Designing a minibinder for a GreA/GreB family elongation factor

The target is a GreA/GreB family elongation factor from Propionivibrio, possibly a single domain of it.

Target sequence: MQRMVPNKLLTCVSALDKSRLEALIEREFADRALSSSAIKVLHRLRTADLVVQPDDVPRDLVTMNSTVRLVDPIGCEEWELTLVYPEEHDPEENCWSILSTVGAEVFGHRIYQPTRAKRPDSESASWVVADIPFQPEARNWMTM

Starting binder sequence: MTPEEFLELMEKRQEEFKEFYQEFNNAYQELLDKYGDDEDFADLLDDLDEILQFMVAFLYYTMERINELRRILRR

A model of the two together, with the target as the first chain:
Amino acid sequence: MQRMVPNKLLTCVSALDKSRLEALIEREFADRALSSSAIKVLHRLRTADLVVQPDDVPRDLVTMNSTVRLVDPIGCEEWELTLVYPEEHDPEENCWSILSTVGAEVFGHRIYQPTRAKRPDSESASWVVADIPFQPEARNWMTM
Amino acid sequence: MTPEEFLELMEKRQEEFKEFYQEFNNAYQELLDKYGDDEDFADLLDDLDEILQFMVAFLYYTMERINELRRILRR
Repeated sequence: MQRMVPNKLLTCVSALDKSRLEALIEREFADRALSSSAIKVLHRLRTADLVVQPDDVPRDLVTMNSTVRLVDPIGCEEWELTLVYPEEHDPEENCWSILSTVGAEVFGHRIYQPTRAKRPDSESASWVVADIPFQPEARNWMTM
Repeated sequence: MTPEEFLELMEKRQEEFKEFYQEFNNAYQELLDKYGDDEDFADLLDDLDEILQFMVAFLYYTMERINELRRILRR
């Protein structure tokens, strides 16, 4: 059953993203305290209601390497960004590391869910996930 | 009521709800500024923040439905 207005949805992460992100954070913070963004990501990974294989990822879920379109219905702005691993972090190209404040705020969100992501250069603070123009897991589904 | 009259009404109510959200959010920010570090207020402030976030999502979803109606009416 698909609903456009969310009830309280079960939180979800792919098993692949969980494995890779746990390894990333362990490696990046082996010798230092976890950042607030790393804590937020780990919390979402550990408390997810569902851990699913990539083929079973809901198509409205923000995953690693997804391109996400955010909309601010108050300020009437749009913001398209790509969620990436740290080595591909490039805010000028709207590629936001999972360990950045922006990346940590959007990871694991679903379409129609609000997020407190903050766009540099904008006063907008009321973002909603409007669309996921590219989701890697959907590409694998379509090639099969 | 015609579908066009319904659309006009809903657009007006949508703008009124947006104004209500902005007033609520402004009041919330004042409360947060004053009591943000007060443990007695922590759960309330979290709940209000969540309510405000859901109001934004509701605004977006209703905007999308109103836009769909406008498209159906071919204007």

All structures and binding outcomes here come from computation, and none has been measured.

What does A57L do in the binder's second helix, where A57 rests against target P114? Predicted affinity stays about the same, and the starting design is kept. Leucine reaches target Y112 instead of P114, while binder Y21 loses its hydrogen bond to target S126, so gains and losses may cancel.

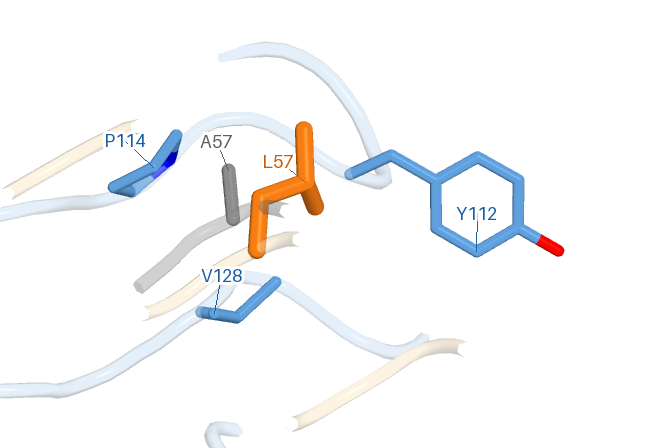
A57L near target Y112, P114 and V128, with the old side chain gray, the new one orange and target residues blue. Here and below, any dashes link polar atoms that lie close in one sampled model; the text counts only contacts that most of the models share.

How does Q22R/Q53M fare, given that Q22 in the first helix touches target I74, and Q53 in the second lies against target P114 and R116? The pair is predicted to improve binding and becomes the best design so far. R22 keeps the I74 contact, and M53 adds target T115 to its predecessor's partners. Binder L59 gains I74, though the Y21 hydrogen bond is lost. Flexible, nonpolar methionine may suit the proline surface, but neither change can be credited alone.

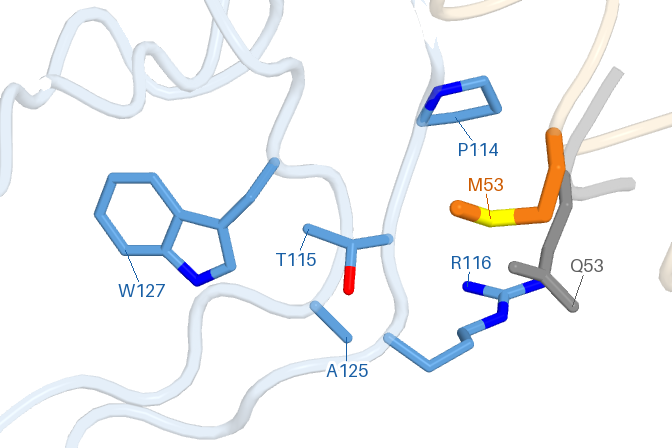
Q53M beside target P114, T115 and R116.

What about E50Y/Y61E in the second helix, where E50 grazes target M4 and Y61 leans on target Y112? The calculation has no real preference, and the pair is set aside. Y50 lies against target P6 and hydrogen-bonds to its backbone, while E61 has no lasting contact. One new foothold may offset the one given up.

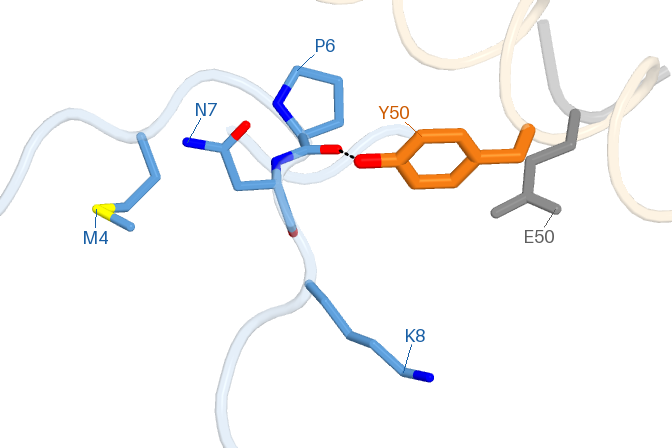
E50Y near target M4, P6, N7 and K8.

How does A57L behave with R22 and M53 in place, again replacing the alanine on target P114? This time predicted affinity rises, and the change is carried forward. Leucine now touches both Y112 and V128 of the target, Y21 regains its hydrogen bond, and binder N25 forms one with target R116. The larger nonpolar side chain probably fills this patch better, but its value appears to depend on the surrounding binder residues.

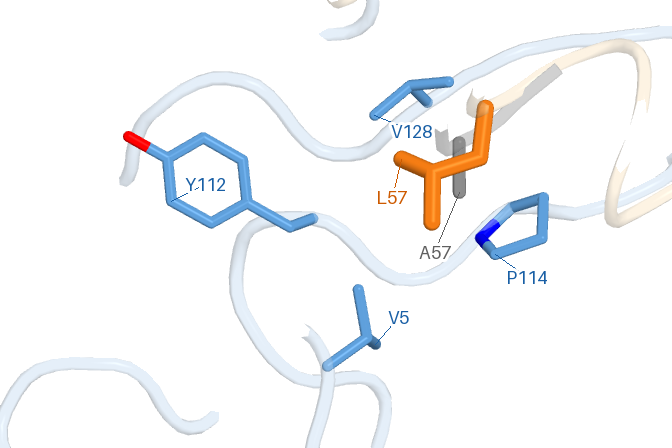
A57L among target V5, Y112, P114 and V128.

What comes of F17A/T62V, one change in each helix, when neither old residue has a steady hold on the target? The variant outperforms in silico and is the new best design so far. The new residues make no steady contact either, but binder Y21 now packs against target S126, and binder M63 reaches target V71. The helices may settle differently, although the contacts do not establish the cause.

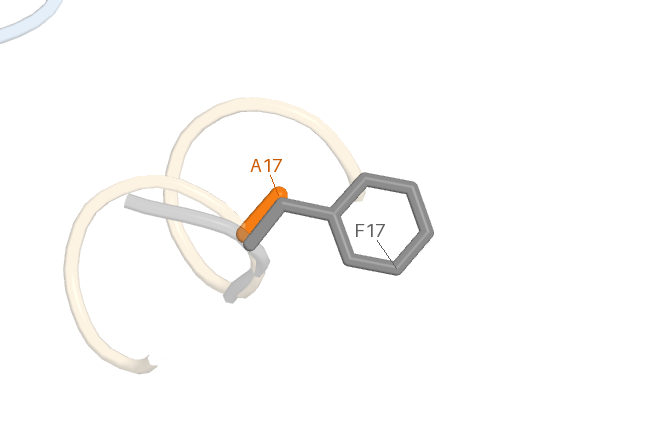
F17A, with no target residue close enough to draw.

Next is L52F/M63Q in the second helix: what happens when L52 only brushes target R116 and M63 covers target V71 and P73? Predicted affinity falls sharply, so the pair is dropped. Neither replacement keeps a steady contact. Polar glutamine is probably a poor partner for valine and proline, though the bulkier F52 could also disturb the binder.

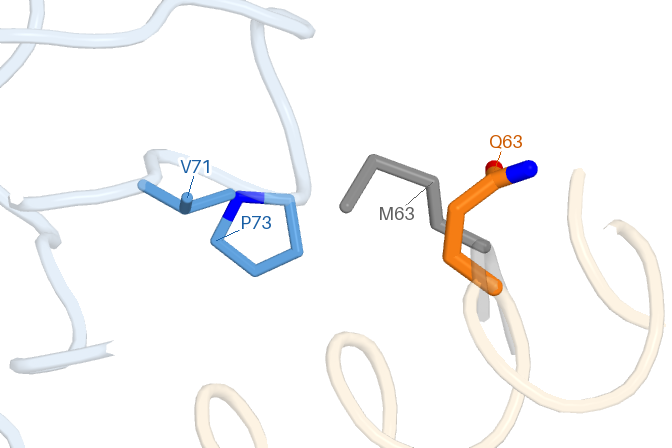
M63Q beside target V71 and P73.

How is D49N/R74A received, where D49 forms a salt bridge with target R116 and binder R74, near the end of the same helix, has no regular partner? It is strongly disfavored by the calculation. The salt bridge disappears, the binder shifts, and binder V56 and L57 lose target I74 and V128, respectively. Asparagine resembles aspartate but lacks its charge, which makes D49N the likelier cause, although it is not tested alone.

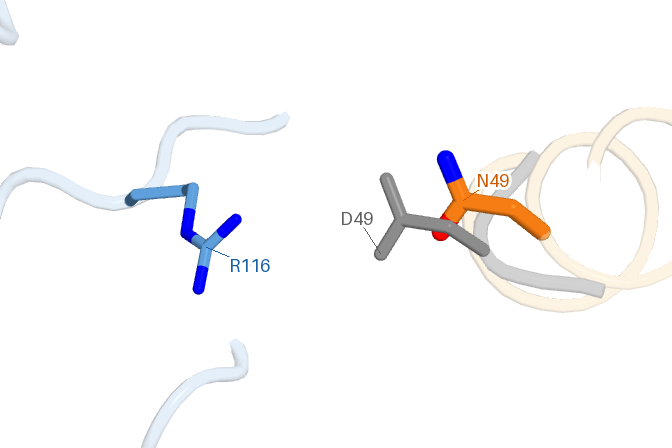
D49N next to target R116.

What follows from K18M/V56F, when K18 in the first helix touches target I74 and V56 in the second sits against target P73, I74 and S126? The pair is expected to hurt badly and is not kept. The calculation finds no reliable placement for the binder, so new contacts cannot be read. A phenyl ring may be too large for the valine's space, but K18M could contribute.

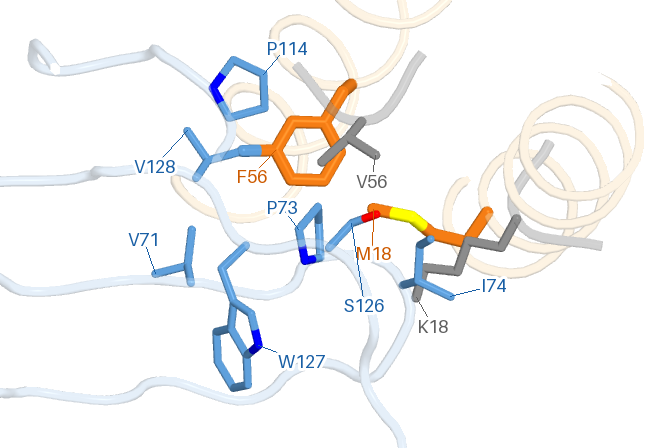
V56F and K18M near target P73, I74, S126 and V128.

Consider L57Y/Y60Q: how does the second helix respond, with L57 on target Y112 and V128, and Y60 spanning target V71, P73, Y112, V128 and A130? The variant underperforms by a wide margin in silico, with no dependable binding arrangement. Glutamine likely cannot cover this largely nonpolar surface as an aromatic ring does, and tyrosine may crowd position 57.

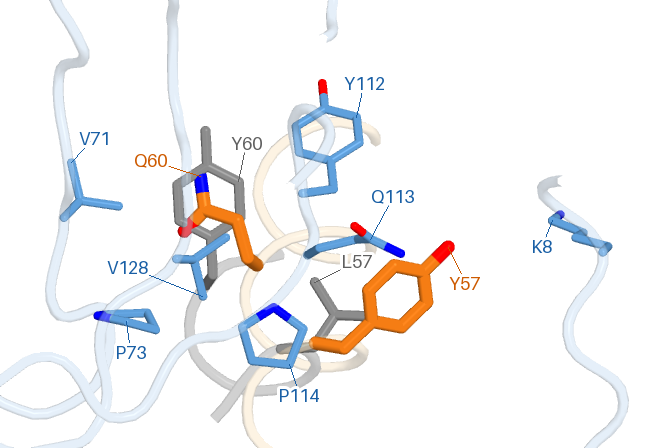
Y60Q and L57Y near target V71, P73, Y112, P114 and V128.

In the first helix, Y21 and R22 both touch target I74, and Y21 also packs against and hydrogen-bonds to target S126; what does Y21H/R22G do? It is predicted to impair binding severely and is discarded. H21 keeps I74 but loses S126, G22 has no lasting contact, and binder V56 and L57 each lose a partner. Histidine may be too short to reach the serine, while glycine removes a side chain and tends to weaken helices.

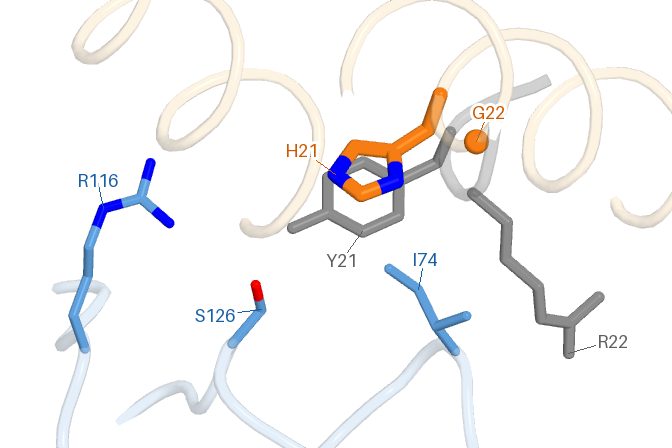
Y21H and R22G near target I74, R116 and S126.

What is the effect of V56Q alone, replacing the valine against target P73, I74 and S126? Predicted affinity drops steeply, and valine stays. Glutamine touches target P114, S126 and V128, and hydrogen-bonds to R116 and the backbone of S126 and W127. Yet it leaves P73 and I74, and binder L57 loses V128. The new hydrogen bonds apparently do not repay the lost nonpolar fit and the cost of taking an amide out of water. Together with the V56F round, this suggests a site suited to a compact nonpolar residue.

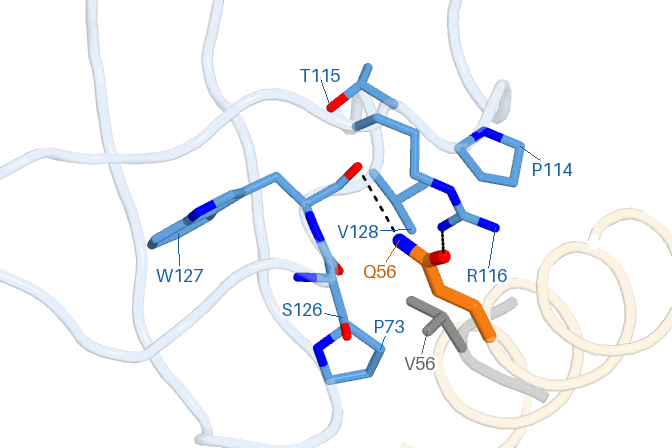
V56Q among target P73, P114, R116, S126, W127 and V128.

Where does F24L/L32K lead, given that neither first-helix residue regularly meets the target? Predicted binding is essentially unchanged, and the pair is not adopted. The replacements also lack steady contacts, which probably explains the tolerance.

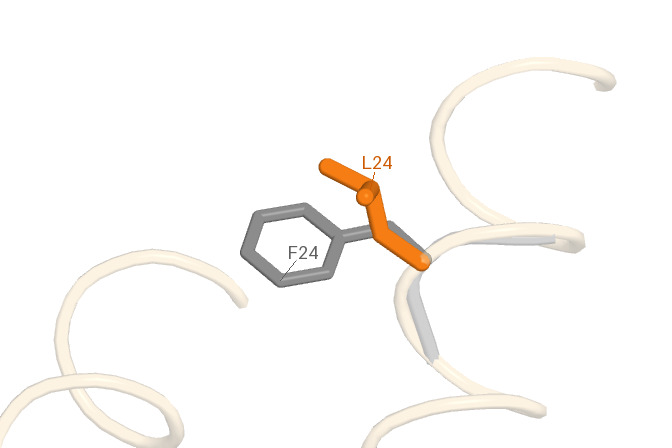
F24L, with no target residue near enough to show.

And F41W, at a second-helix position with no stable target contact? The calculation rates it about level with the best design so far, which stands. Tryptophan finds no lasting partner either, so its larger ring seems to add nothing to the interface.

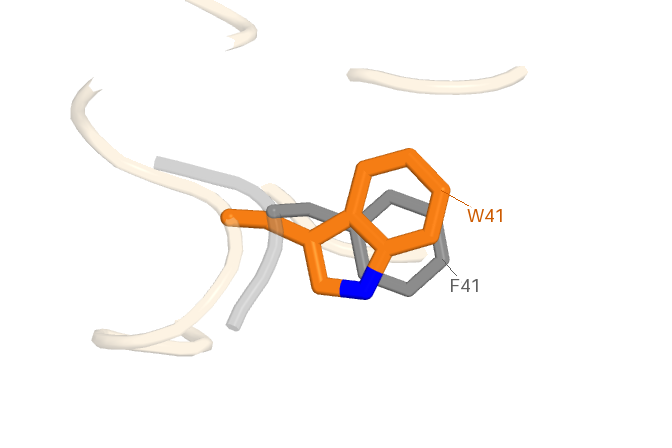
F41W, with no target residue within drawing range.

What happens with N25D/D49Y, when both old residues engage target R116, N25 by a hydrogen bond and D49 by a salt bridge? The pair is heavily disfavored, and the binder has no trustworthy modelled position. An acid at 25 evidently does not rescue this variant. As in the D49N round, losing the negative charge at 49 is a plausible cause, though tyrosine's bulk or D25 itself may matter.

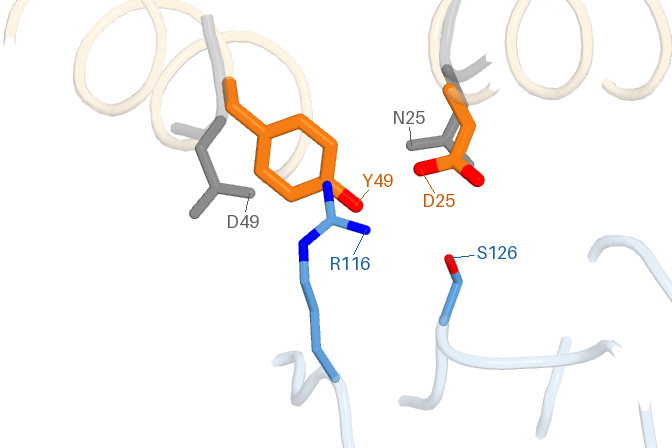
D49Y and N25D near target R116 and S126, with the variant laid onto the earlier design's pose.

How does K18Y/Y60K compare, replacing the lysine on target I74 and the tyrosine across the target patch around V71, Y112 and V128? It is expected to hurt greatly, and no convincing complex emerges. Lysine at 60 would bring a charge onto a nonpolar surface, a likely penalty, although K18Y may share responsibility.

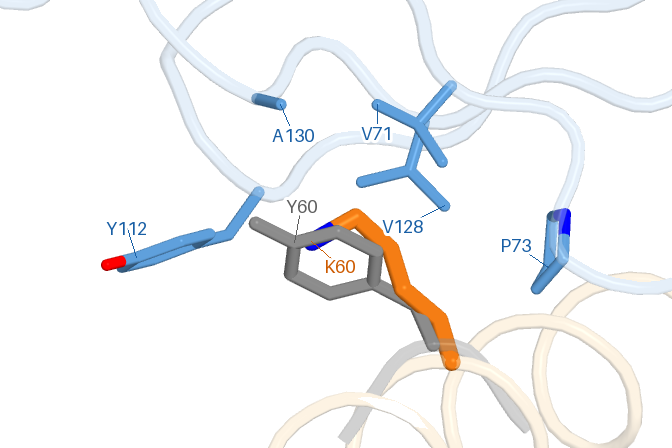
Y60K near target V71, P73, Y112, V128 and A130, with the variant superimposed on the earlier design's pose.

What does Y28G/Y60H bring, where Y28 in the first helix just skims target R116 and Y60 covers that same patch? Predicted affinity falls far below that of the best design so far, again without a reliable placement. Histidine is smaller and more polar than tyrosine, and glycine may loosen the helix. Every replacement of Y60 fares poorly, which points to its importance, though each comes with a second change.

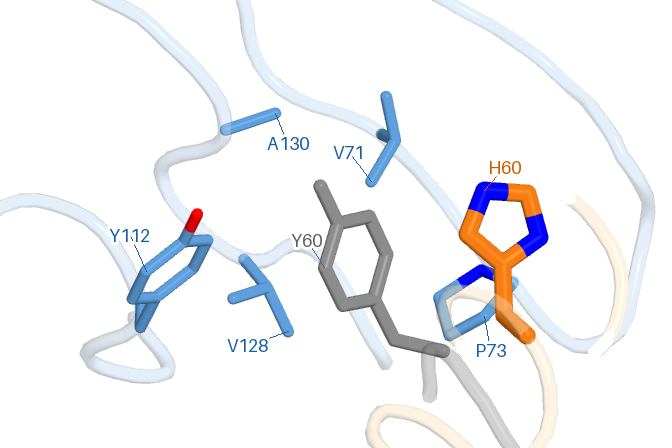
Y60H near target V71, P73, Y112, V128 and A130.

The best design overall carries F17A/Q22R/Q53M/A57L/T62V. It is predicted to bind far better than the starting design, and its interface is modelled with confidence.

Final binder sequence: MTPEEFLELMEKRQEEAKEFYREFNNAYQELLDKYGDDEDFADLLDDLDEILMFMVLFLYYVMERINELRRILRR

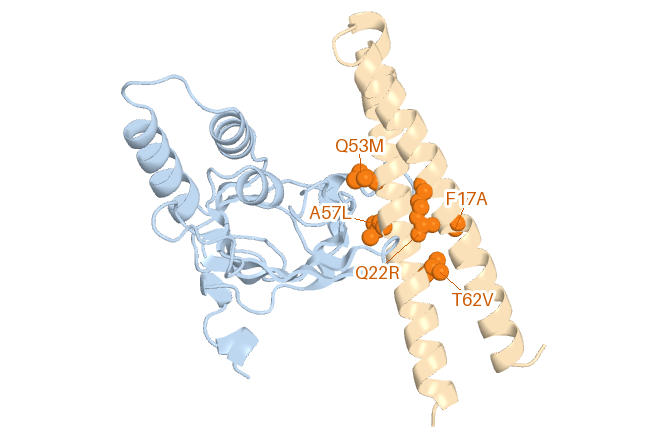
The whole final complex, with the target pale blue, the binder pale orange and side chains that differ from the start as orange spheres.

For this target, the predictions favor a second helix that presents a largely nonpolar face. Binder Y60 spreads an aromatic ring over target V71, P73, Y112, V128 and A130, and compact V56 fits against P73 and I74. Around them, the favored design has methionine at 53 on target P114, leucine at 57 on Y112 and V128, leucine at 59 on P73 and I74, and methionine at 63 on V71 and P73.

At the edge, the predictions favor an acid at binder 49 for target R116, supported by a hydrogen bond from N25. From the first helix, K18, Y21 and R22 cover target I74, with the tyrosine also reaching S126. Binder positions 24, 32 and 41 tolerate the changes tried, and Y61 appears replaceable, at least alongside E50Y.

The clearest thing to avoid is glutamine at 56, despite its extra hydrogen bonds. Paired changes also argue against a bulky ring at 56 or 57, replacing the tyrosine at 21 or 60, a polar residue at 63, removing the charge at 49, and glycine in the first helix.